The target was an RNA polymerase sigma-70 region 4 domain-containing protein.

Target sequence: MKANKYTVPFIVSLIQNKDKIGESRFYKADLSACDILIDLDTILEKANLTAKQQYILENCWIKGYTQDEVAKKLGITQQMCVKHCNAIKKKIERVLMDMGEIM

Starting minibinder sequence: MEEELEDLRKDLNVAQRTLEKARRRGGISEEEFERLSTRVGNLQVKAFMLLMEIKGKPEPSKEEIKRGDELYDRAYDLIKQIYELYNASQ

A model of the two together, with the target as the first chain:
């Protein structure tokens, strides 16, 4: 049982910084160093997020809206939006477990 | 420098798993676990982004070296904090 490449907080932070990472990749033009970004796309595909989960991920983590703001946009409570964010993290966790990245 | 950044990210993986053990033992609150996990993940992304900036170069710039030094200090300080929390939770 050796330390692997990914944990849930690393993946969440990659998502939150996706725009900055995308800008850096354009300027470098060396995609062989970006296997982590390819893995991120694979992990998100395997997570099979619902349309609502994808909206929450986009708005809370990529665009940086607060959970209260996103909750208002969806017509739900802030507390329910938090539960959806946690559900997204659990789906990511399940994918990492299936890949052998975490136990 | 590339090897050191990769090692740093791996050390942060181990620290995160150590933090998860402390959580399972009940030694930290959910709020504290979330705060520390977020800091671990952010430092891992900073290490990854710096690695992407320097990969393939013969030498990193002085600015990149400075960023690396600051990152190492912050990351290993956090790693130490996590091990202390884990040891206190046993």
């Amino acid at each position: 049982m050796k330390a692997n490449k990914y944990t849930v907080p690393f993946i969440v932070s990659l998502i939150q910084n996706k725009d900055k990472i995308g800008e850096s990749r354009f300027y470098k033009a060396d995609l062989s160093a970006c296997d982590i970004l390819i893995d991120l796309d694979t992990i998100l595909e395997k997570a099979n997020l619902t349309a609502k989960q994808q909206y929450i991920l986009e708005n809370c983590w990529i665009k940086g809206y607060t959970q209260d703001e996103v909750a208002k946009k969806l017509g739900i409570t802030q507390q329910m939006c938090v539960k959806h964010c946690n559900a997204i993290k659990k789906k990511i966790e399940r994918v990492l477990m299936d890949m052998g990245e975490i136990m | 420098m590339e090897e050191e950044l990769e090692d740093l990210r791996k050390d942060l993986n181990v620290a995160q798993r150590t933090l998860e053990k402390a959580r399972r033992r009940g030694g930290i609150s959910e709020e504290e676990f979330e705060r520390l996990s977020t800091r671990v993940g952010n430092l891992q992304v900073k290490a990854f982004m710096l690695l992407m900036e320097i990969k393939g170069k013969p030498e990193p710039s002085k600015e990149e070296i400075k960023r690396g030094d600051e990152l190492y200090d912050r990351a290993y300080d956090l790693i130490k904090q996590i091990y202390e929390l884990y040891n206190a939770s046993q």

All structures and binding outcomes described here were predicted computationally rather than measured.

The M52R/E53A variant was set against the starting design, and its predicted binding was far inferior. On binder helix 2, Met52 had rested against target Ile21, while Glu53 had no steady partner. The variant could not be placed reliably on the target and was discarded. Putting a charge beside a hydrophobic residue may have been costly, although the substitutions were not separated.

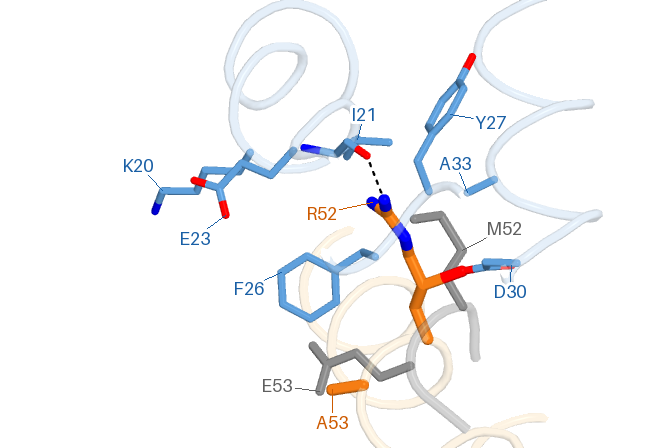
M52R and E53A near target Ile21, Tyr27 and Asp30, with old side chains in gray, new ones in orange and target residues in blue. Each close-up shows one of several predicted models, with close polar atoms joined by dashes; the description keeps to bonds found in a majority of the models.

F48Y and M49T, when placed in the starting design, shifted predicted binding very unfavorably. Binder Phe48 had contacted target Leu14, Ile21 and Ile36, and binder Met49 had met target Lys20 and Ile21. No dependable binding arrangement remained, perhaps because both substitutions brought hydroxyl groups to a largely nonpolar surface.

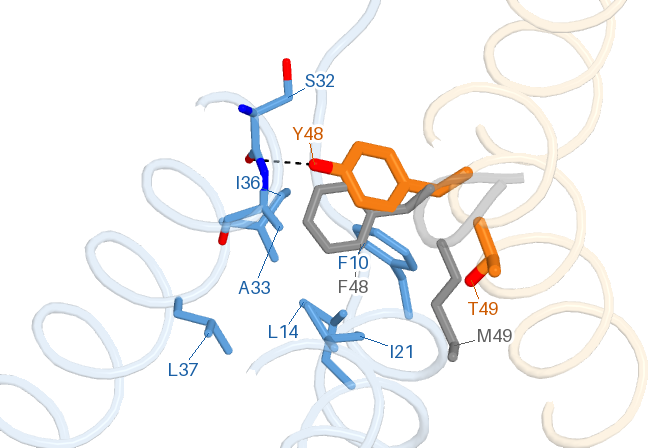
F48Y and M49T near target Leu14, Ile21 and Ile36.

F48L alone was expected to improve binding and was carried forward. Leucine retained only target Ile36 among the ring's former partners, and binder Arg9 ceased to lie against target Phe10. These losses did not explain the gain, though a smaller hydrophobic side chain may have let helix 2 settle more comfortably.

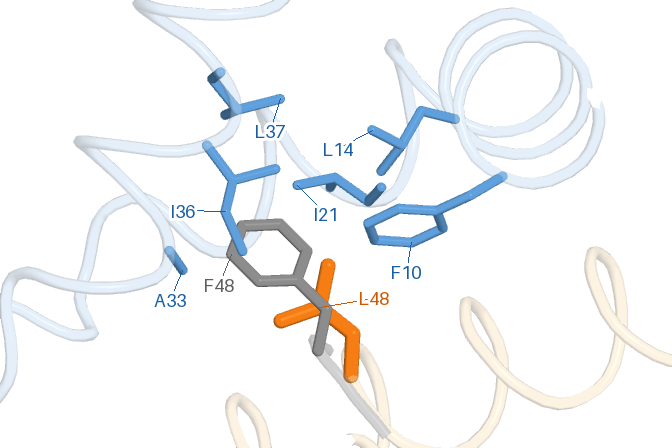
F48L near target Leu14, Ile21 and Ile36.

The N87R variant looked, in the prediction, like a worse binder than the best design so far, which carried F48L. Neither asparagine nor arginine at this helix 3 position touched the target consistently, so the contacts offered no explanation.

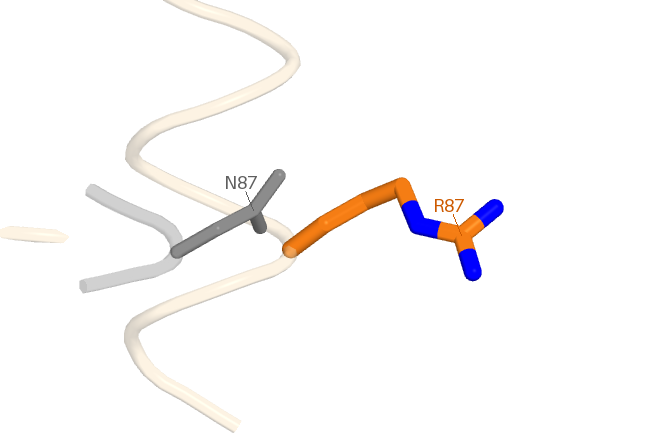
N87R, with no target residue close enough to be drawn.

The R17W/G41W variant was compared with the F48L design, and its computed binding was far inferior. Binder Arg17 had hydrogen-bonded to the backbone of target Glu101, and the backbone of binder Gly41 to target Ser13. The variant had no well-defined placement. Tryptophan plausibly crowded the close approach that glycine allowed, but removing the arginine could also have contributed.

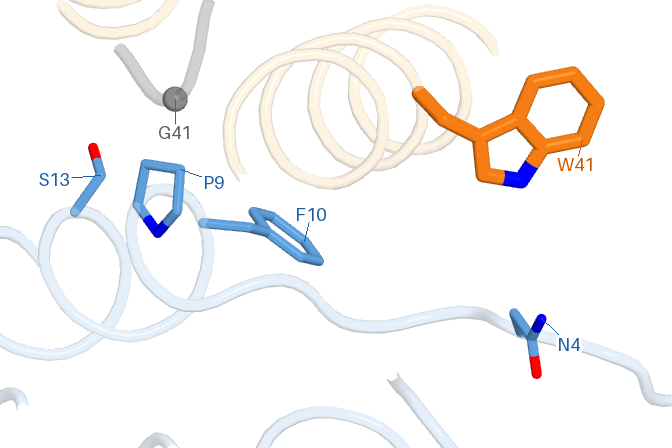
G41W, laid onto the earlier design's pose, near target Pro9, Phe10 and Ser13.

Introducing R17N and L48Q shifted predicted binding unfavorably. The shorter binder Asn17 lost the bond to target Glu101, while binder Gln48 still met target Ile36, offering a polar amide to a nonpolar partner. Binder Arg9 gained contacts with target Phe10 and the Lys5 backbone, but binder Met49 lost target Ile21. Either substitution could have caused the decline.

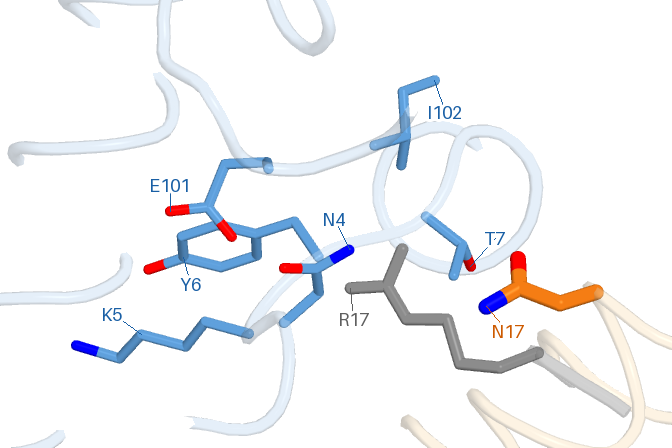
R17N near target Lys5, Thr7 and Glu101.

E20H was expected to weaken binding greatly. Glu20, on binder helix 1, had made no persistent contact with the target, yet with histidine there the complex could no longer be modelled with confidence. The contacts left this result unexplained.

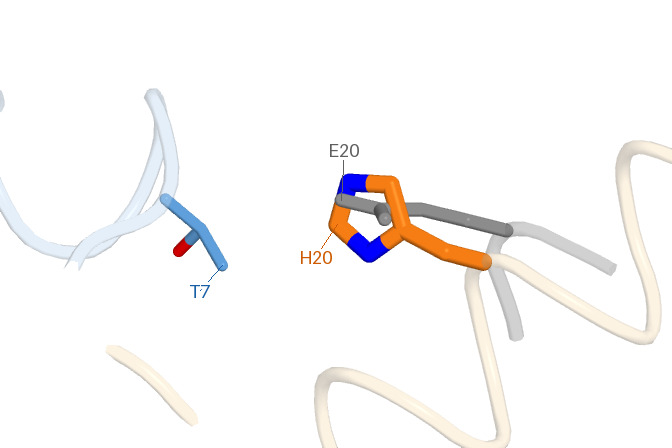
E20H near target Thr7.

The R17Y/Q44L variant appeared to be a worse predicted binder than the best design so far. Binder Tyr17 traded the bond to target Glu101 for hydrogen bonding and packing with target Lys5, and binder Leu44 stayed against target Phe10. Binder Asn13 also lost its bond to the backbone of target Asn4. The rearranged polar contacts of helix 1 may have been responsible, although an effect of Leu44 could not be excluded.

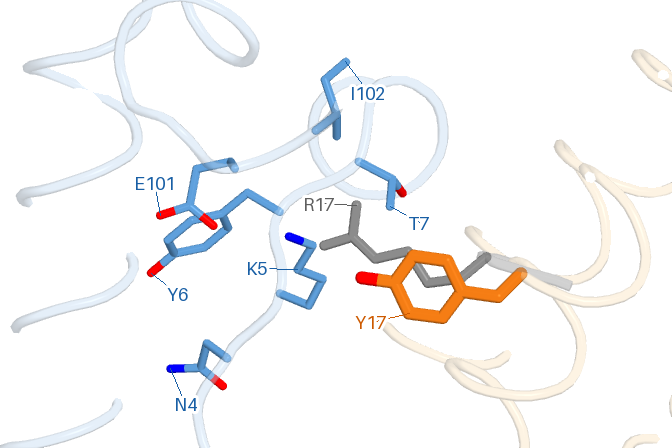
R17Y near target Asn4, Lys5 and Glu101.

The R9F/M49F variant was set against the F48L design, and its predicted binding was about the same, so it was not kept. Binder Arg9 had only grazed target Ile36, whereas its replacement met target Met1 and Phe10. Binder Phe49 lay against target Asn17, Lys20 and Phe26, and binder Met52 also reached Phe26. Both left target Ile21, however, and binder Gly41 lost its bond to target Ser13, suggesting that gains and losses cancelled.

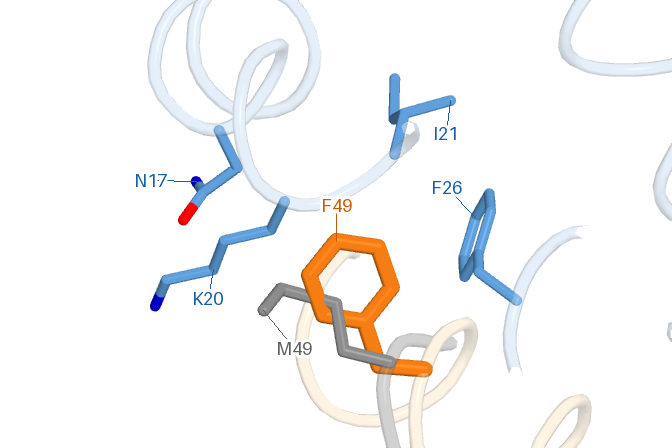
M49F near target Asn17, Lys20, Ile21 and Phe26.

R17V and V45H, when placed in the best design so far, shifted computed binding very unfavorably. Binder Val45 had nestled among target Phe10, Ser13, Leu14 and Asn17, where a larger, polar histidine probably fitted poorly. Valine at binder position 17 also lacked a side chain able to bond with target Glu101. No reliable complex emerged to distinguish these effects.

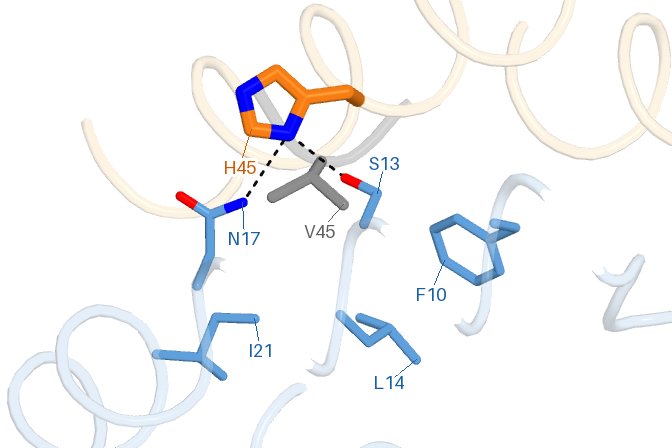
V45H near target Phe10, Ser13, Leu14 and Asn17.

L48V was expected to weaken binding. Binder Val48 touched target Phe10 as well as Ile36, and binder Arg9 gained contacts with target Phe10 and the Lys5 backbone, so additional contacts did not ensure a better prediction. Leucine, which was retained, may have been preferable because valine is shorter and its β-branching suits helices less well.

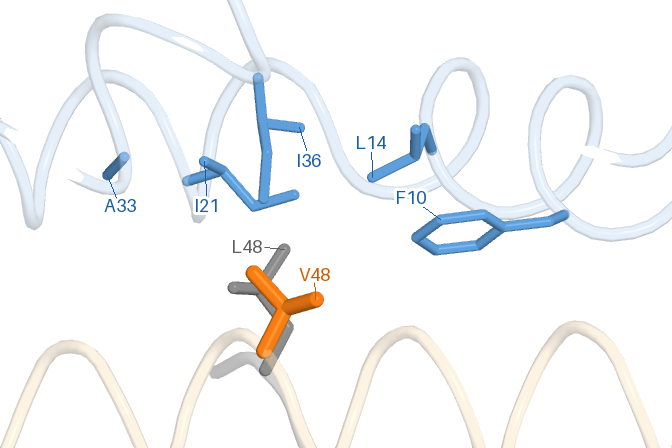
L48V near target Phe10, Ala33 and Ile36.

The G41A/Q44M variant looked like a far better binder in the prediction and became the best design so far. Binder Ala41 sat against target Pro9, replacing the backbone bond to target Ser13, while binder Met44 gave target Phe10 a flexible, nonpolar partner. The binder also repositioned. On its helix 1, Asn13 lost target Asn4, and Gln16 lost target Thr7 and Pro9. On its helix 3, Tyr72 reached target Phe10, Asp73 formed a salt bridge with target Lys5, and Tyr76 leaned on that lysine. Better hydrophobic matching and the recruitment of helix 3 probably helped, but neither substitution could be credited alone.

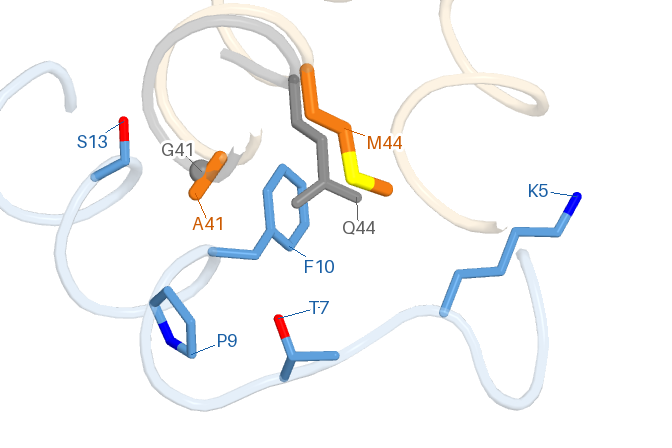
G41A and Q44M near target Pro9, Phe10 and Ser13.

The M44Q/Y83M variant was weighed against this new design, and its modelled binding was far inferior. Binder Gln44 still touched target Phe10, but binder Met83 lost the tyrosine's contacts with target Pro9 and Met103. The binder moved again, bringing its Ala41 against target Phe10 while its Tyr72, Asp73 and Tyr76 gave up their new contacts. Helix 3 had apparently loosened, through either substitution or both.

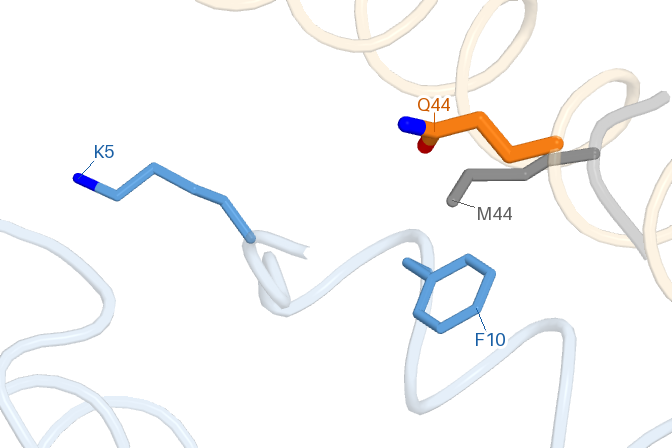
M44Q near target Lys5 and Phe10.

Adding R23L and Y83F to the best design so far shifted predicted binding favorably, and both were kept. Binder position 23 had no steady target partner before or after. Binder Phe83 kept target Pro9 and exchanged Met103 for Thr7, suggesting that a ring without the hydroxyl suited this site, though its effect was not isolated. Binder Ala41 gained target Phe10, and binder Tyr76 gained target Met103. The improvement came despite losing the salt bridge to target Lys5 and the contacts of binder Met49 and Tyr72 with target Lys20 and Phe10, respectively.

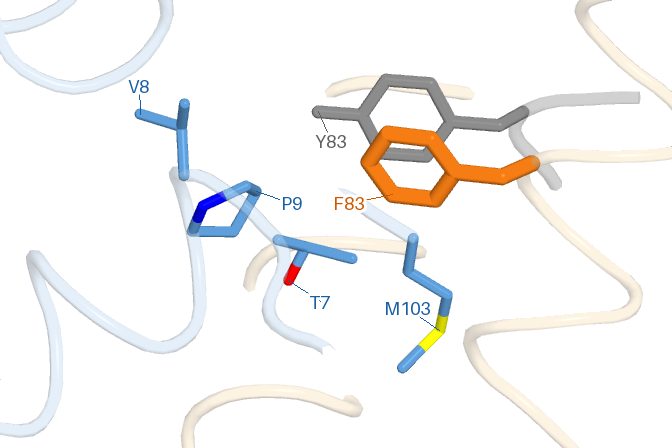
Y83F near target Thr7, Pro9 and Met103.

I79V was expected to weaken binding sharply. Binder Ile79 had spanned target Thr7 and Met103, whereas valine only brushed Thr7. That so small a truncation cost so much suggested that helix 3 depended on the full reach of isoleucine.

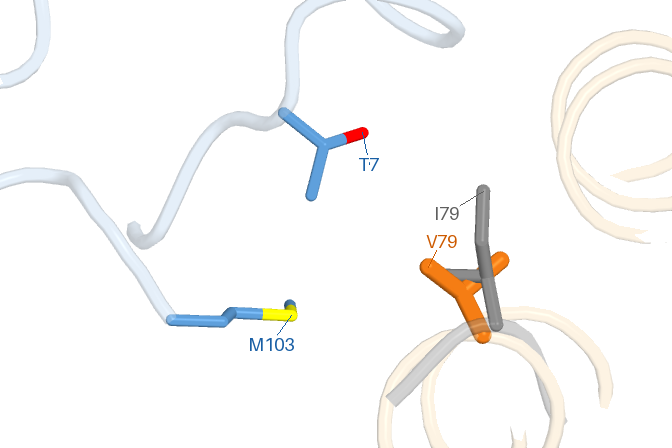
I79V near target Thr7 and Met103.

The Y76I/F83H variant emerged as a much worse predicted binder than the best design so far. Binder position 76 moved from target Met103 to Lys5, and position 83 from target Thr7 and Pro9 to Ala3. Binder Tyr72 lost target Met1, and binder Ile79 lost both its partners. Removing one ring and making another polar seemed to disturb packing along helix 3.

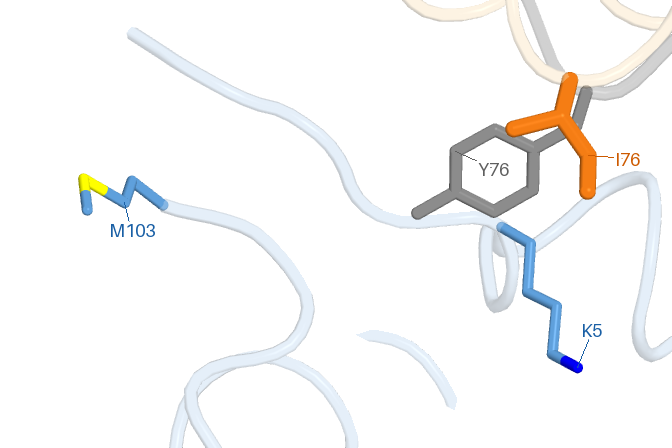
Y76I near target Lys5 and Met103.

The V45M/Y72E variant was set against the same design, and its computed binding was far inferior. Binder Met45 kept all of valine's partners, and binder Glu72 replaced packing against target Met1 with a salt bridge to target Lys5. Binder Met49 regained target Lys20, but binder Leu48 lost target Ala33, and binder Ile79 lost target Thr7 and Met103. The added bulk or the new charge may have displaced these neighboring contacts.

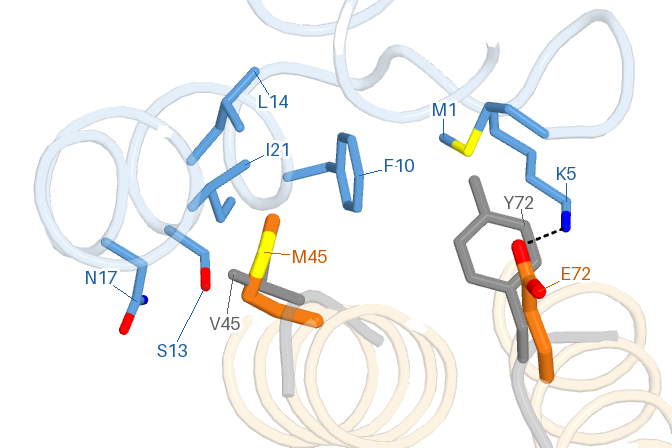
V45M and Y72E near target Met1, Lys5, Phe10 and Leu14.

The best design overall carried R23L, G41A, Q44M, F48L and Y83F. It was predicted to bind far better than the starting design, through a confidently modelled interface.

Final sequence: MEEELEDLRKDLNVAQRTLEKALRRGGISEEEFERLSTRVANLMVKALMLLMEIKGKPEPSKEEIKRGDELYDRAYDLIKQIFELYNASQ

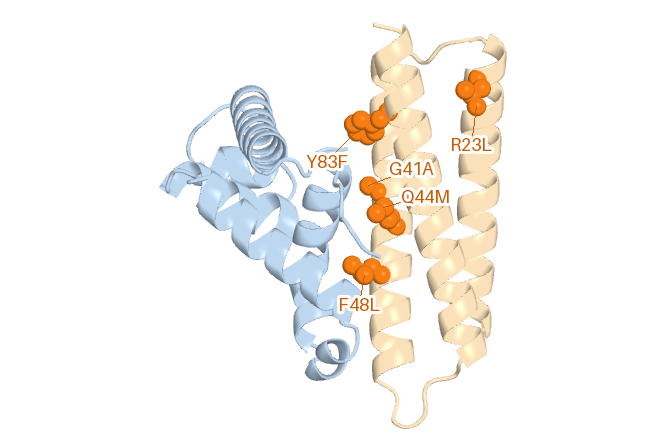
The whole final complex, with the target in pale blue, the binder in pale orange and side chains that differ from the start as orange spheres.

The predictions favored a mainly hydrophobic face built from binder helices 2 and 3. On helix 2, this meant a small Ala41 against target Pro9 and Phe10, a flexible Met44 on Phe10, and a compact Val45 among target Phe10, Ser13, Leu14 and Asn17. Leucine at binder position 48, against target Ala33 and Ile36, was preferred to phenylalanine or valine. Binder Met49 and Met52 covered target Ile21, while binder Asn42 and Lys55 supplied polar links to target Ser13 and Asp30. On helix 3, the favored arrangement had Ile79 reaching target Thr7 and Met103, flanked by aromatic residues at binder positions 72, 76 and 83.

The predictions argued against shortening binder Ile79, and against E20H and N87R despite their lack of steady contacts. Less certainly, because the substitutions came in pairs, they disfavored bulk at binder positions 41 and 45, replacement of binder Arg17, and polar or charged side chains within the hydrophobic face.